# Reading a nanobody interface, one mutation at a time

The target is a transcriptional regulator from Azospirillum sp., and the sequence used may be just one domain of it. The binding site lies mainly on helices, with some neighbouring loop residues. The binder is a 117-residue nanobody (VHH).

Target sequence: MKDEALSMAISKAGGVTRLAEALGITTEAVYQWERCPQRRVLAVVAATGGKVKAYQLRPDLYPAPAPRKRRAPLDTPKQQSAQP

Starting binder: QVQLQESGGGLVQAGGSLRLSCKASGITVNKYIMTWYRQAPGKERELVALIALLGETATVDSVKGRFTISRDNVQNTVYLEMNNLKPEDTAVYYCNAWSDRLNEEYWGQGTQVTVSS

Computed backbone of the complex, before any changes:
């Protein structure tokens, strides 16, 4: 069963073929994903033109932005330490 | 030989701007996912921005609206335009080239960015 955020990201990127081209992988690789792989999150965000966010694709890895300006929890080095 | 050569780092006051360059040789930048990482003293290396094969870009939230990645395929160079710099942006910035299909990953040697308050 494909994750809802990933399905939306495929649609916003222009389909499976376009997403696969943007990432330099095969369409078969994209079809096999149940959710966005950790190493691919920001590349998928890029392929959607930012219309799908990292915290939507992998909320376990990227916390949602804080709602209040005064004490915004930063998106921290922890989110950025994933390696390709 | 593949080489990624970063340049453009330096010392800048908070609120200032810098443009980093990553000149590639031995590879063609549009065949790789090109990424800028940074590492501050005592911290883990973190991803900052990337540009995908078809030219789409993304940045992490902490630099969104301030940093812009771009690519020049004729010069075979990737750039990081950094505006409204803050002391917390102080780090060594690294260029990375990654191709999953080719099973290749390359790193530059890094360029220091220091933002004084």
């Amino acid at each position: 069963m494909k994750d809802e955020a990933l399905s939306m990201a495929i649609s916003k990127a222009g389909g499976v073929t376009r997403l696969a081209e943007a990432l330099g992988i095969t369409t078969e690789a994209v079809y096999q994903w149940e959710r966005c792989p950790q190493r691919r999150v920001l590349a998928v965000v890029a392929a959607t033109g930012g219309k799908v966010k990292a915290y939507q694709l992998r909320p376990d890895l990227y916390p949602a932005p804080a709602p209040r300006k005064r004490r915004a929890p930063l998106d921290t080095p922890k989110q950025q330490s994933a390696q390709p | 030989q593949v080489q990624l050569q970063e340049s453009g780092g330096g010392l800048v006051q908070a609120g200032g701007s810098l443009r980093l360059s990553c000149k590639a040789s031995g590879i063609t930048v549009n065949k790789y996912i090109m990424t800028w990482y940074r590492q501050a003293p005592g911290k883990e290396r973190e991803l900052v921005a990337l540009i995908a094969l078809l030219g789409e870009t993304a940045t992490v939230d902490s630099v969104k609206g301030r940093f812009t990645i771009s690519r020049d395929n004729v010069q075979n160079t990737v750039y990081l335009e950094m505006n409204n710099l803050k002391p917390e942006d102080t780090a060594v910035y690294y260029c990375n080239a990654w191709s999953d299909r080719l099973n290749e990953e390359y790193w530059g040697q890094g360029t220091q960015v220091t933002v004084s308050s």

Every structure and every change in binding described here comes from computation, and none has been measured. Residues are numbered sequentially along each chain, rather than by an antibody numbering scheme.

The site includes a stretch of the target from Arg18 to Thr26 and a helical stretch from Arg39 to Ala47. The nanobody meets it with its three variable loops, CDR1, CDR2 and CDR3, and with part of its framework. Each mutant is made from the best design so far and compared with it.

## 1. E56N

Should the E56N mutant be considered a predicted downgrade from the starting design?

Result: No, it is essentially a lateral move in predicted binding. The binder's Glu56, in CDR2, rests against the target's Ala46 and Ala47. Asparagine keeps those contacts and adds a hydrogen bond to the backbone of Ala46. The new bond brings no clear gain, perhaps because polar groups must give up bonds to water to form it. Glu56 stays.

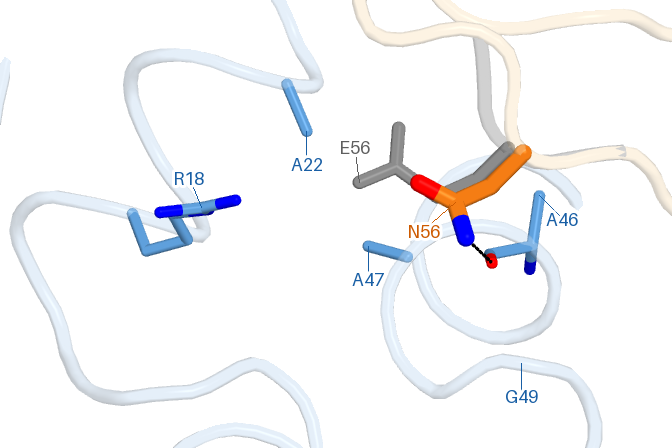
E56N near the target's Arg18, Ala22, Ala46 and Ala47, with the old side chain in gray, the new one in orange and target residues in blue. Each close-up shows one of several predicted models, with close polar atoms joined by dashes; the description keeps to bonds found in a majority of the models.

## 2. A58T

What would you expect if A58T were applied to the binder?

Result: Expect roughly unchanged binding. Ala58, in the binder's CDR2, touches the target's Val45 and Ala46. With threonine the pose shifts, and the side chain meets the target's Leu42 and Ala46 instead. This looks like an even trade, and Ala58 is kept.

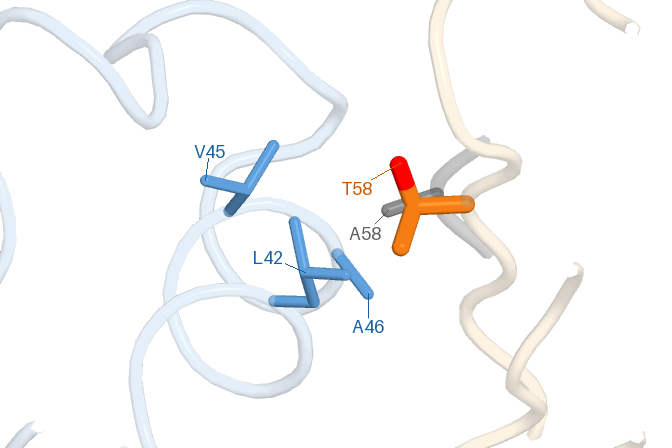
A58T beside the target's Leu42, Val45 and Ala46.

## 3. L50D

Should you prioritize L50D when choosing which binders to make?

Result: No, deprioritize it; predicted binding falls steeply. The binder's Leu50, in CDR2, lies against the target's Leu42 and Ala43, and the aspartate mutant has no reliable placement on the target. A charged group is costly to bury against nonpolar side chains, which probably explains the loss. Leu50 remains.

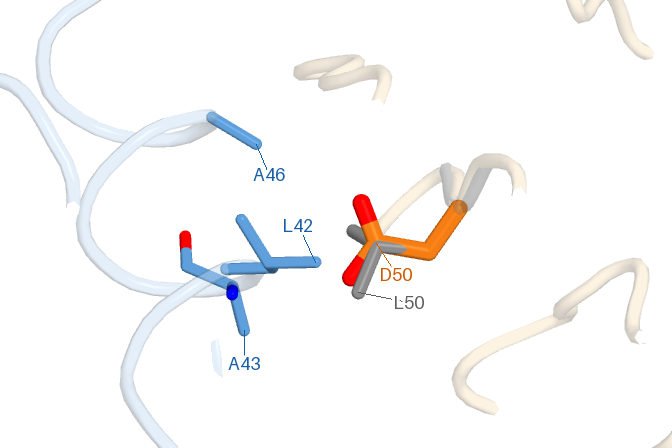
L50D overlaid on the earlier pose, with the target's Leu42, Ala43 and Ala46.

## 4. L53F

Does L53F raise, lower or preserve predicted binding?

Result: It lowers predicted binding greatly. Leu53, in the binder's CDR2, leans on the target's Ala22, and their backbones share a hydrogen bond. With phenylalanine, the binding arrangement becomes uncertain. A broad, rigid ring may be hard to fit where two backbones come so close. The mutation is dropped.

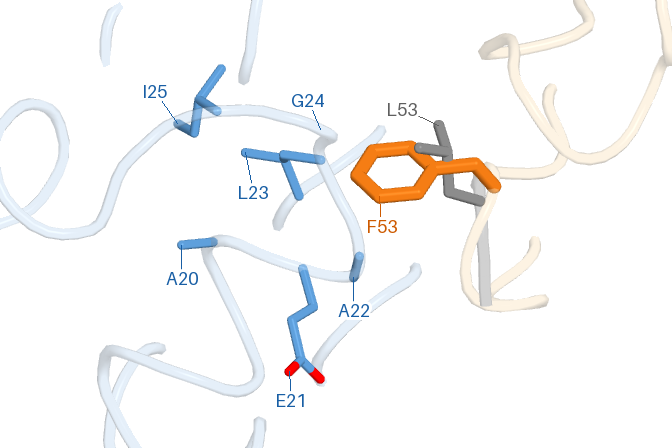
L53F overlaid on the earlier pose, beside the target's Ala20 through Ile25.

## 5. L54E

Is L54E predicted to be a downgrade from the best design so far?

Result: Yes, a large predicted downgrade. The binder's Leu54, also in CDR2, contacts the target's Arg18, Glu21 and Ala22. The glutamate mutant finds no convincing fit. Although it could in principle pair with Arg18, it probably loses leucine's nonpolar contact and may be repelled by Glu21. Leu54 is retained.

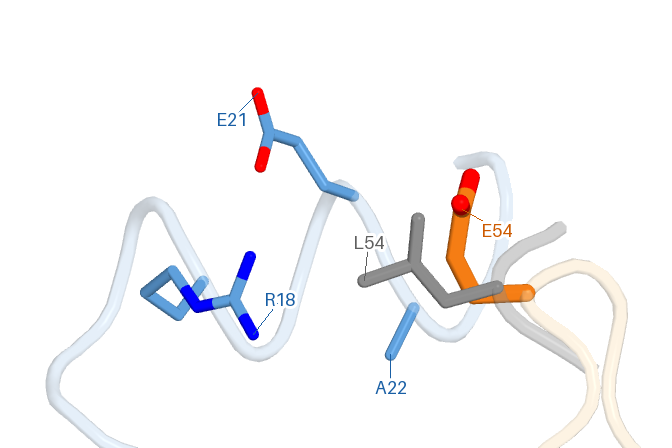
L54E next to the target's Arg18, Glu21 and Ala22.

## 6. W98L

How would you expect the binder to fare with W98L?

Result: Expect much weaker binding. Trp98, in the binder's CDR3, lies against the target's Arg39 and Arg40, and with leucine the complex can no longer be modelled with confidence. An aromatic ring offers arginine a broad face and an attraction to its positive charge. Leucine likely falls short on both. Trp98 stays.

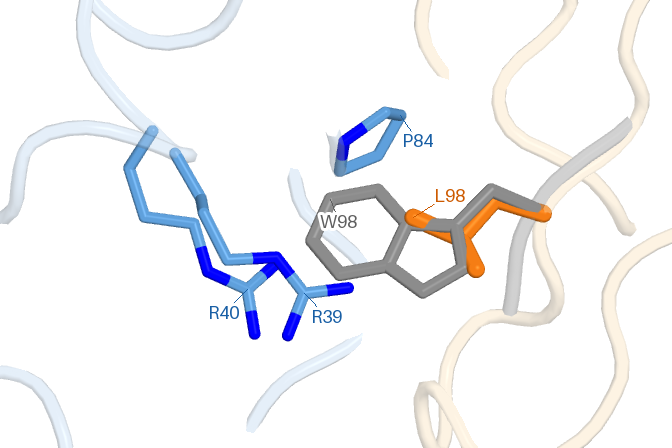
W98L overlaid on the earlier pose, with the target's Arg39, Arg40 and Pro84.

## 7. L53I

Does L53I deserve priority among the binders to make?

Result: Not particularly; predicted binding is about the same. Isoleucine at binder position 53 keeps the backbone hydrogen bond to the target's Ala22 but loses leucine's snug contact with that residue. Elsewhere, the binder's Arg101 gains a backbone hydrogen bond with the target's Gly24, which may offset the loss. A nonpolar side chain of leucine's size seems acceptable, but Leu53 is kept.

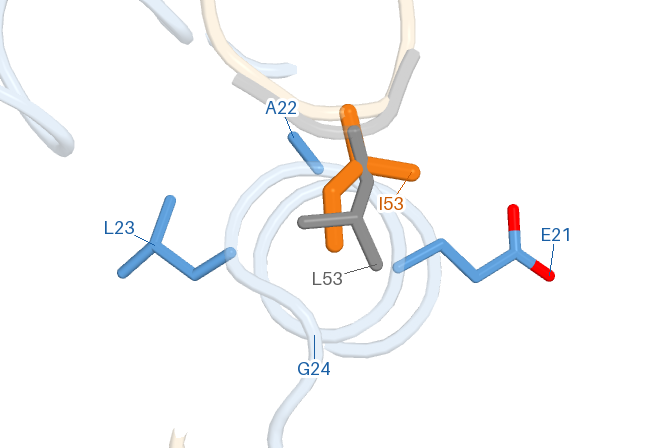
L53I beside the target's Glu21, Ala22, Leu23 and Gly24.

## 8. A58I

Is A58I expected to strengthen, weaken or preserve binding?

Result: It roughly preserves predicted binding. Isoleucine at binder position 58 touches the target's Val45 and Ala46, just as alanine does. Since alanine, threonine and isoleucine perform alike, this position appears to accept extra bulk without rewarding it. Ala58 remains.

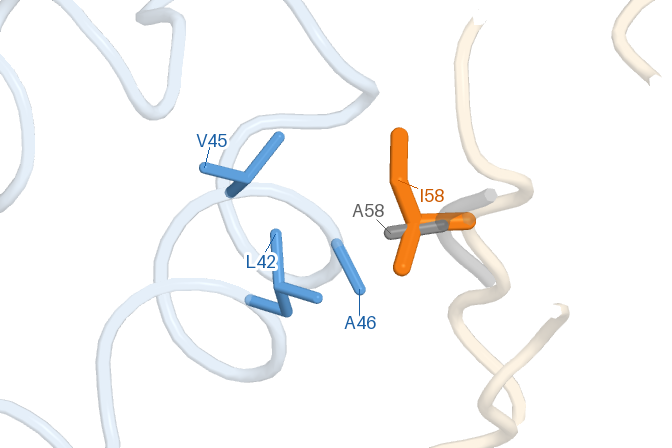
A58I beside the target's Leu42, Val45 and Ala46.

## 9. L53P

Would the L53P mutant count as a predicted downgrade?

Result: Yes, predicted binding is far worse. The binder's Leu53 is hydrogen-bonded, backbone to backbone, with the target's Ala22, whereas the proline mutant has no dependable pose. Proline lacks a backbone NH and restricts the chain's shape, and either feature could upset this close approach. It is not adopted.

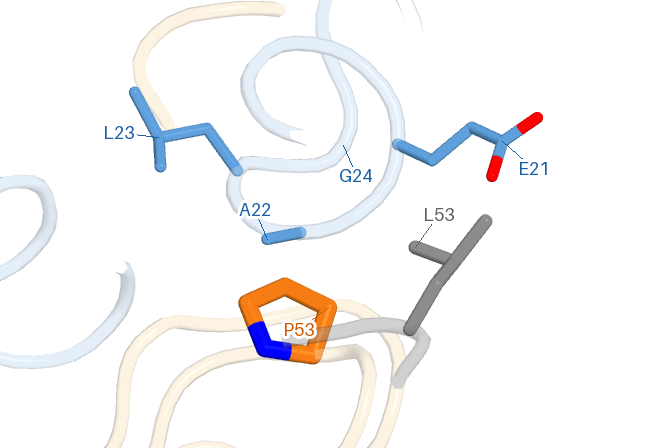
L53P near the target's Glu21, Ala22, Leu23 and Gly24.

## 10. L53T

What would you expect from applying L53T?

Result: Expect far weaker binding. With threonine replacing the binder's Leu53 beside the target's Ala22, no trustworthy arrangement emerges. Threonine branches next to the backbone, but so does the tolerated isoleucine, so its smaller size and polar hydroxyl are likelier causes. Leu53 stays.

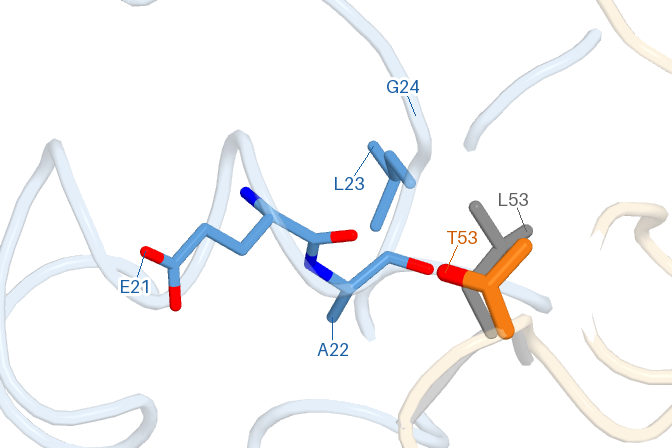
L53T overlaid on the earlier pose, with the target's Glu21, Ala22, Leu23 and Gly24.

## 11. S99N

Should S99N be a priority when picking binders to make?

Result: Yes, prioritize it; predicted binding rises. Ser99, in the binder's CDR3, has no consistent contact with the target, and asparagine only grazes the target's Gly24. The pose shifts, however, and the binder's Arg101 gains a backbone hydrogen bond with Gly24 and a contact with the target's Thr26.

The benefit may therefore be indirect, through the way CDR3 sits. The hydrogen bond alone is an incomplete explanation, because it also appears with L53I, which brings no net gain. S99N is carried forward in the new best design so far.

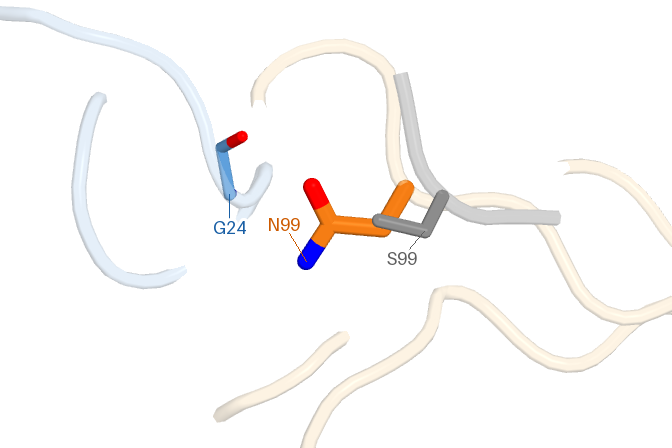
S99N near the target's Gly24.

## 12. L50F

Does predicted binding rise, fall or hold with L50F?

Result: It falls sharply in the prediction. Phenylalanine replaces the binder's Leu50 against the target's Leu42 and Ala43, and the mutant's placement becomes unreliable. Being nonpolar is apparently not enough here, and the ring may be too bulky for the space. Leu50 is kept.

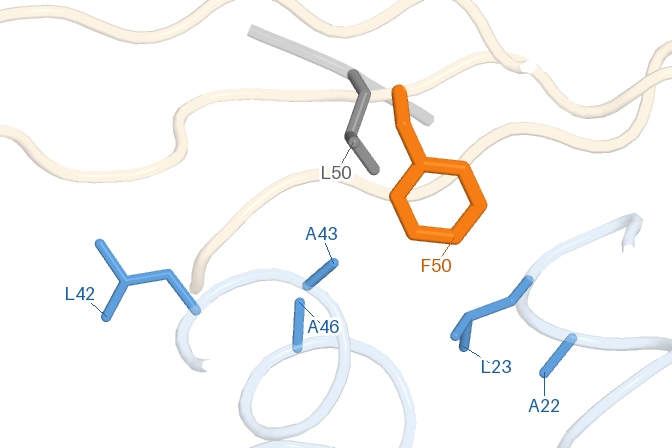
L50F among the target's Ala22, Leu23, Leu42, Ala43 and Ala46.

## 13. E105Y

Should E105Y be considered a predicted downgrade from the best design so far?

Result: Yes, a severe predicted downgrade. In the best design so far, Glu105 in the binder's CDR3 forms a salt bridge with the target's Arg39. The tyrosine mutant yields no well-defined complex. Tyrosine can lie against arginine but has no negative charge, which suggests that the charge pairing matters here. Glu105 remains.

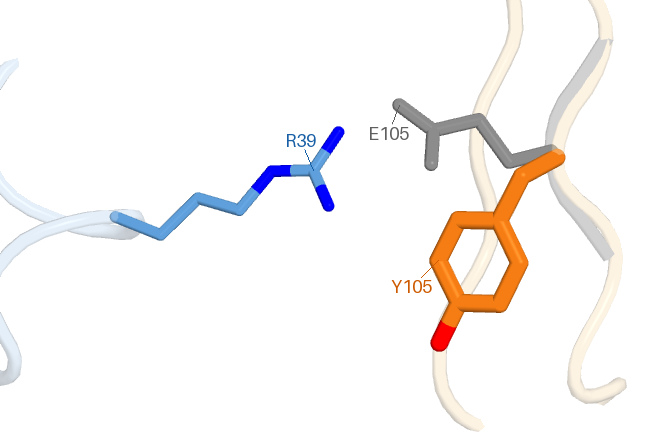
E105Y overlaid on the earlier pose, beside the target's Arg39.

## 14. L54F

What would you expect if the binder carried L54F?

Result: Expect weaker binding, likely. Leucine at binder position 54 fits against the target's Arg18, Glu21 and Ala22, while with phenylalanine the pose is in doubt. The drop is less severe than the earlier one with glutamate. This would fit a position that prefers both nonpolar character and leucine's shape. The mutation is left out.

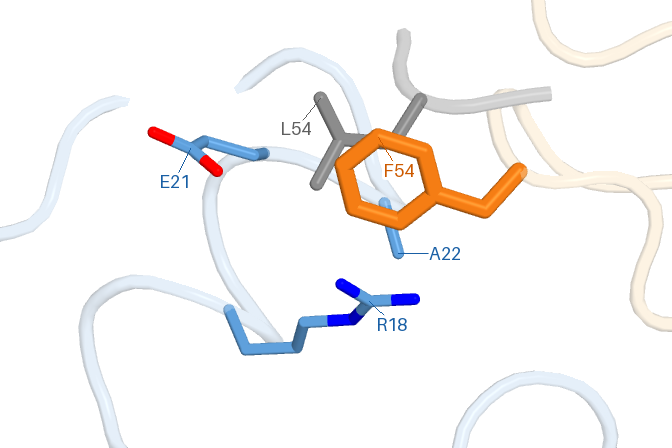
L54F next to the target's Arg18, Glu21 and Ala22.

## 15. L50G

Should you put L50G high on the list of binders to make?

Result: No, deprioritize it; predicted binding drops a long way. Glycine removes the binder side chain that meets the target's Leu42 and Ala43, and the mutant does not settle into a credible pose. It probably leaves a gap and loosens the backbone. Together with aspartate and phenylalanine, it points to a need for a medium-sized nonpolar residue. Leu50 stays.

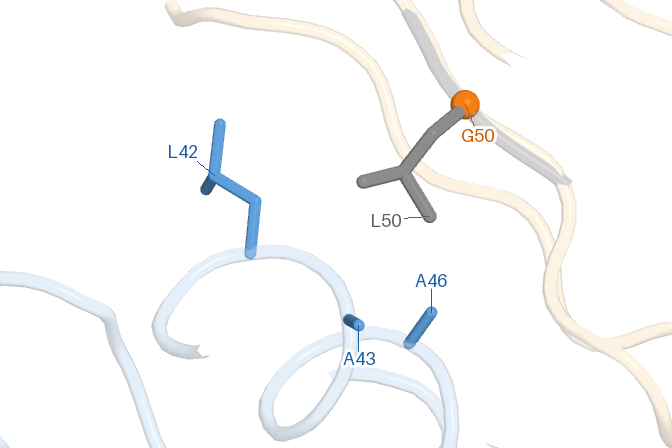
L50G overlaid on the earlier pose, with the target's Leu42, Ala43 and Ala46.

## 16. A52L

Does A52L raise, lower or preserve predicted binding?

Result: It raises predicted binding greatly. Ala52, in the binder's CDR2, only brushes the target's Ala22. Leucine reaches the target's Ala22, Leu23, Ala43, Ala46 and Ala47, spanning both stretches of the site. It seems to fill a nonpolar hollow that alanine leaves mostly empty.

The pose also shifts, and the binder's Glu56 gains a salt bridge with the target's Arg18, which may contribute. A52L joins S99N in the best design so far.

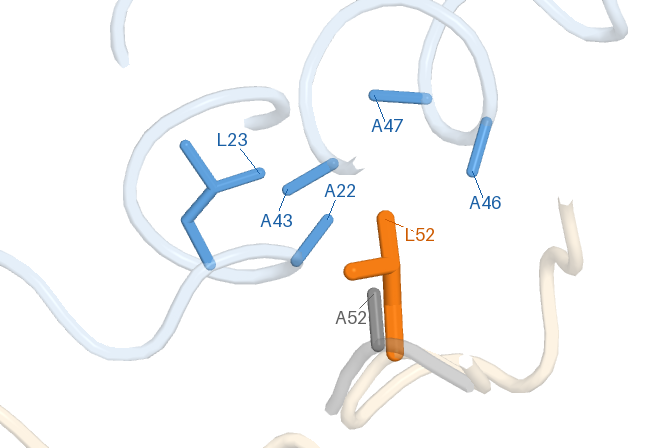
A52L among the target's Ala22, Leu23, Ala43, Ala46 and Ala47.

## 17. L52F

Is the L52F mutant a predicted downgrade from the best design so far?

Result: Yes, a large predicted downgrade. The binder's Leu52 nestles among the target's Ala22, Leu23, Ala43, Ala46 and Ala47, but with phenylalanine the binder cannot be placed reliably. The hollow appears to have a size limit: alanine underfills it, leucine fits, and the ring probably crowds it. Leu52 is retained.

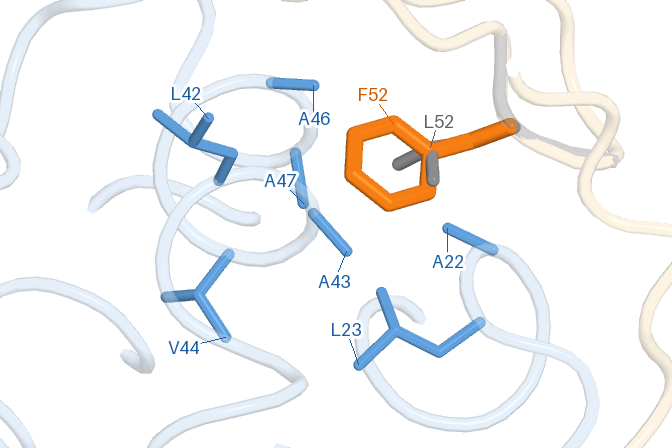
L52F overlaid on the earlier pose, with the target's Ala22, Leu23, Leu42, Ala43, Val44, Ala46 and Ala47.

## What the predictions favor

The best design overall carries A52L and S99N. It is predicted to bind far better than the starting design, and its interface is modelled with confidence.

Final binder: QVQLQESGGGLVQAGGSLRLSCKASGITVNKYIMTWYRQAPGKERELVALILLLGETATVDSVKGRFTISRDNVQNTVYLEMNNLKPEDTAVYYCNAWNDRLNEEYWGQGTQVTVSS

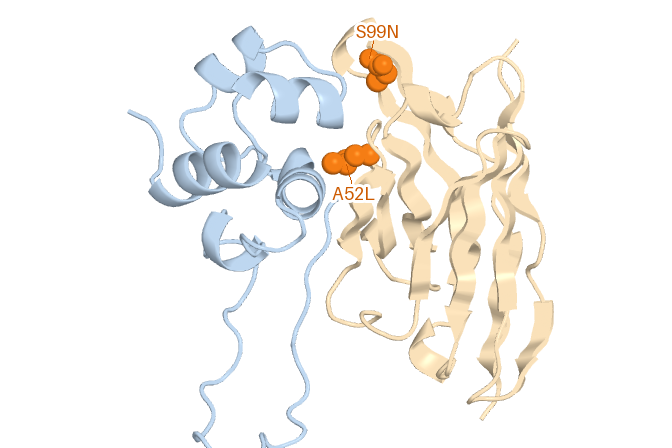
The whole final complex, with the target in pale blue, the binder in pale orange and the side chains that differ from the start as orange spheres.

The predictions favor medium-sized nonpolar side chains in the binder's CDR2. Leu50 covers the target's Leu42 and Ala43, Leu52 fills the space between the two helices, and Leu54 meets the target's Arg18, Glu21 and Ala22. Binder position 53 accepts leucine or isoleucine, both of which keep the backbone hydrogen bond to the target's Ala22. The binder's Ile33 and Leu47 add nonpolar contacts, though neither is varied here.

Facing the target's Arg39 and Arg40, the predictions favor an aromatic ring and negative charge in CDR3. The binder's Trp98 lies against both arginines, Glu105 pairs with Arg39, and the untested Asp100 pairs with Arg40. Asparagine is preferred to serine at binder position 99, possibly because it helps seat Arg101 against the target's Gly24 to Thr26. Binder positions 56 and 58 tolerate the substitutions tried, although Glu56 is varied only before it gains its salt bridge.

The changes to avoid in the binder, by these predictions, are phenylalanine at 50, 52, 53 or 54, negative charge at 50 or 54, glycine at 50, proline or threonine at 53, and giving up the ring at 98 or the charge at 105.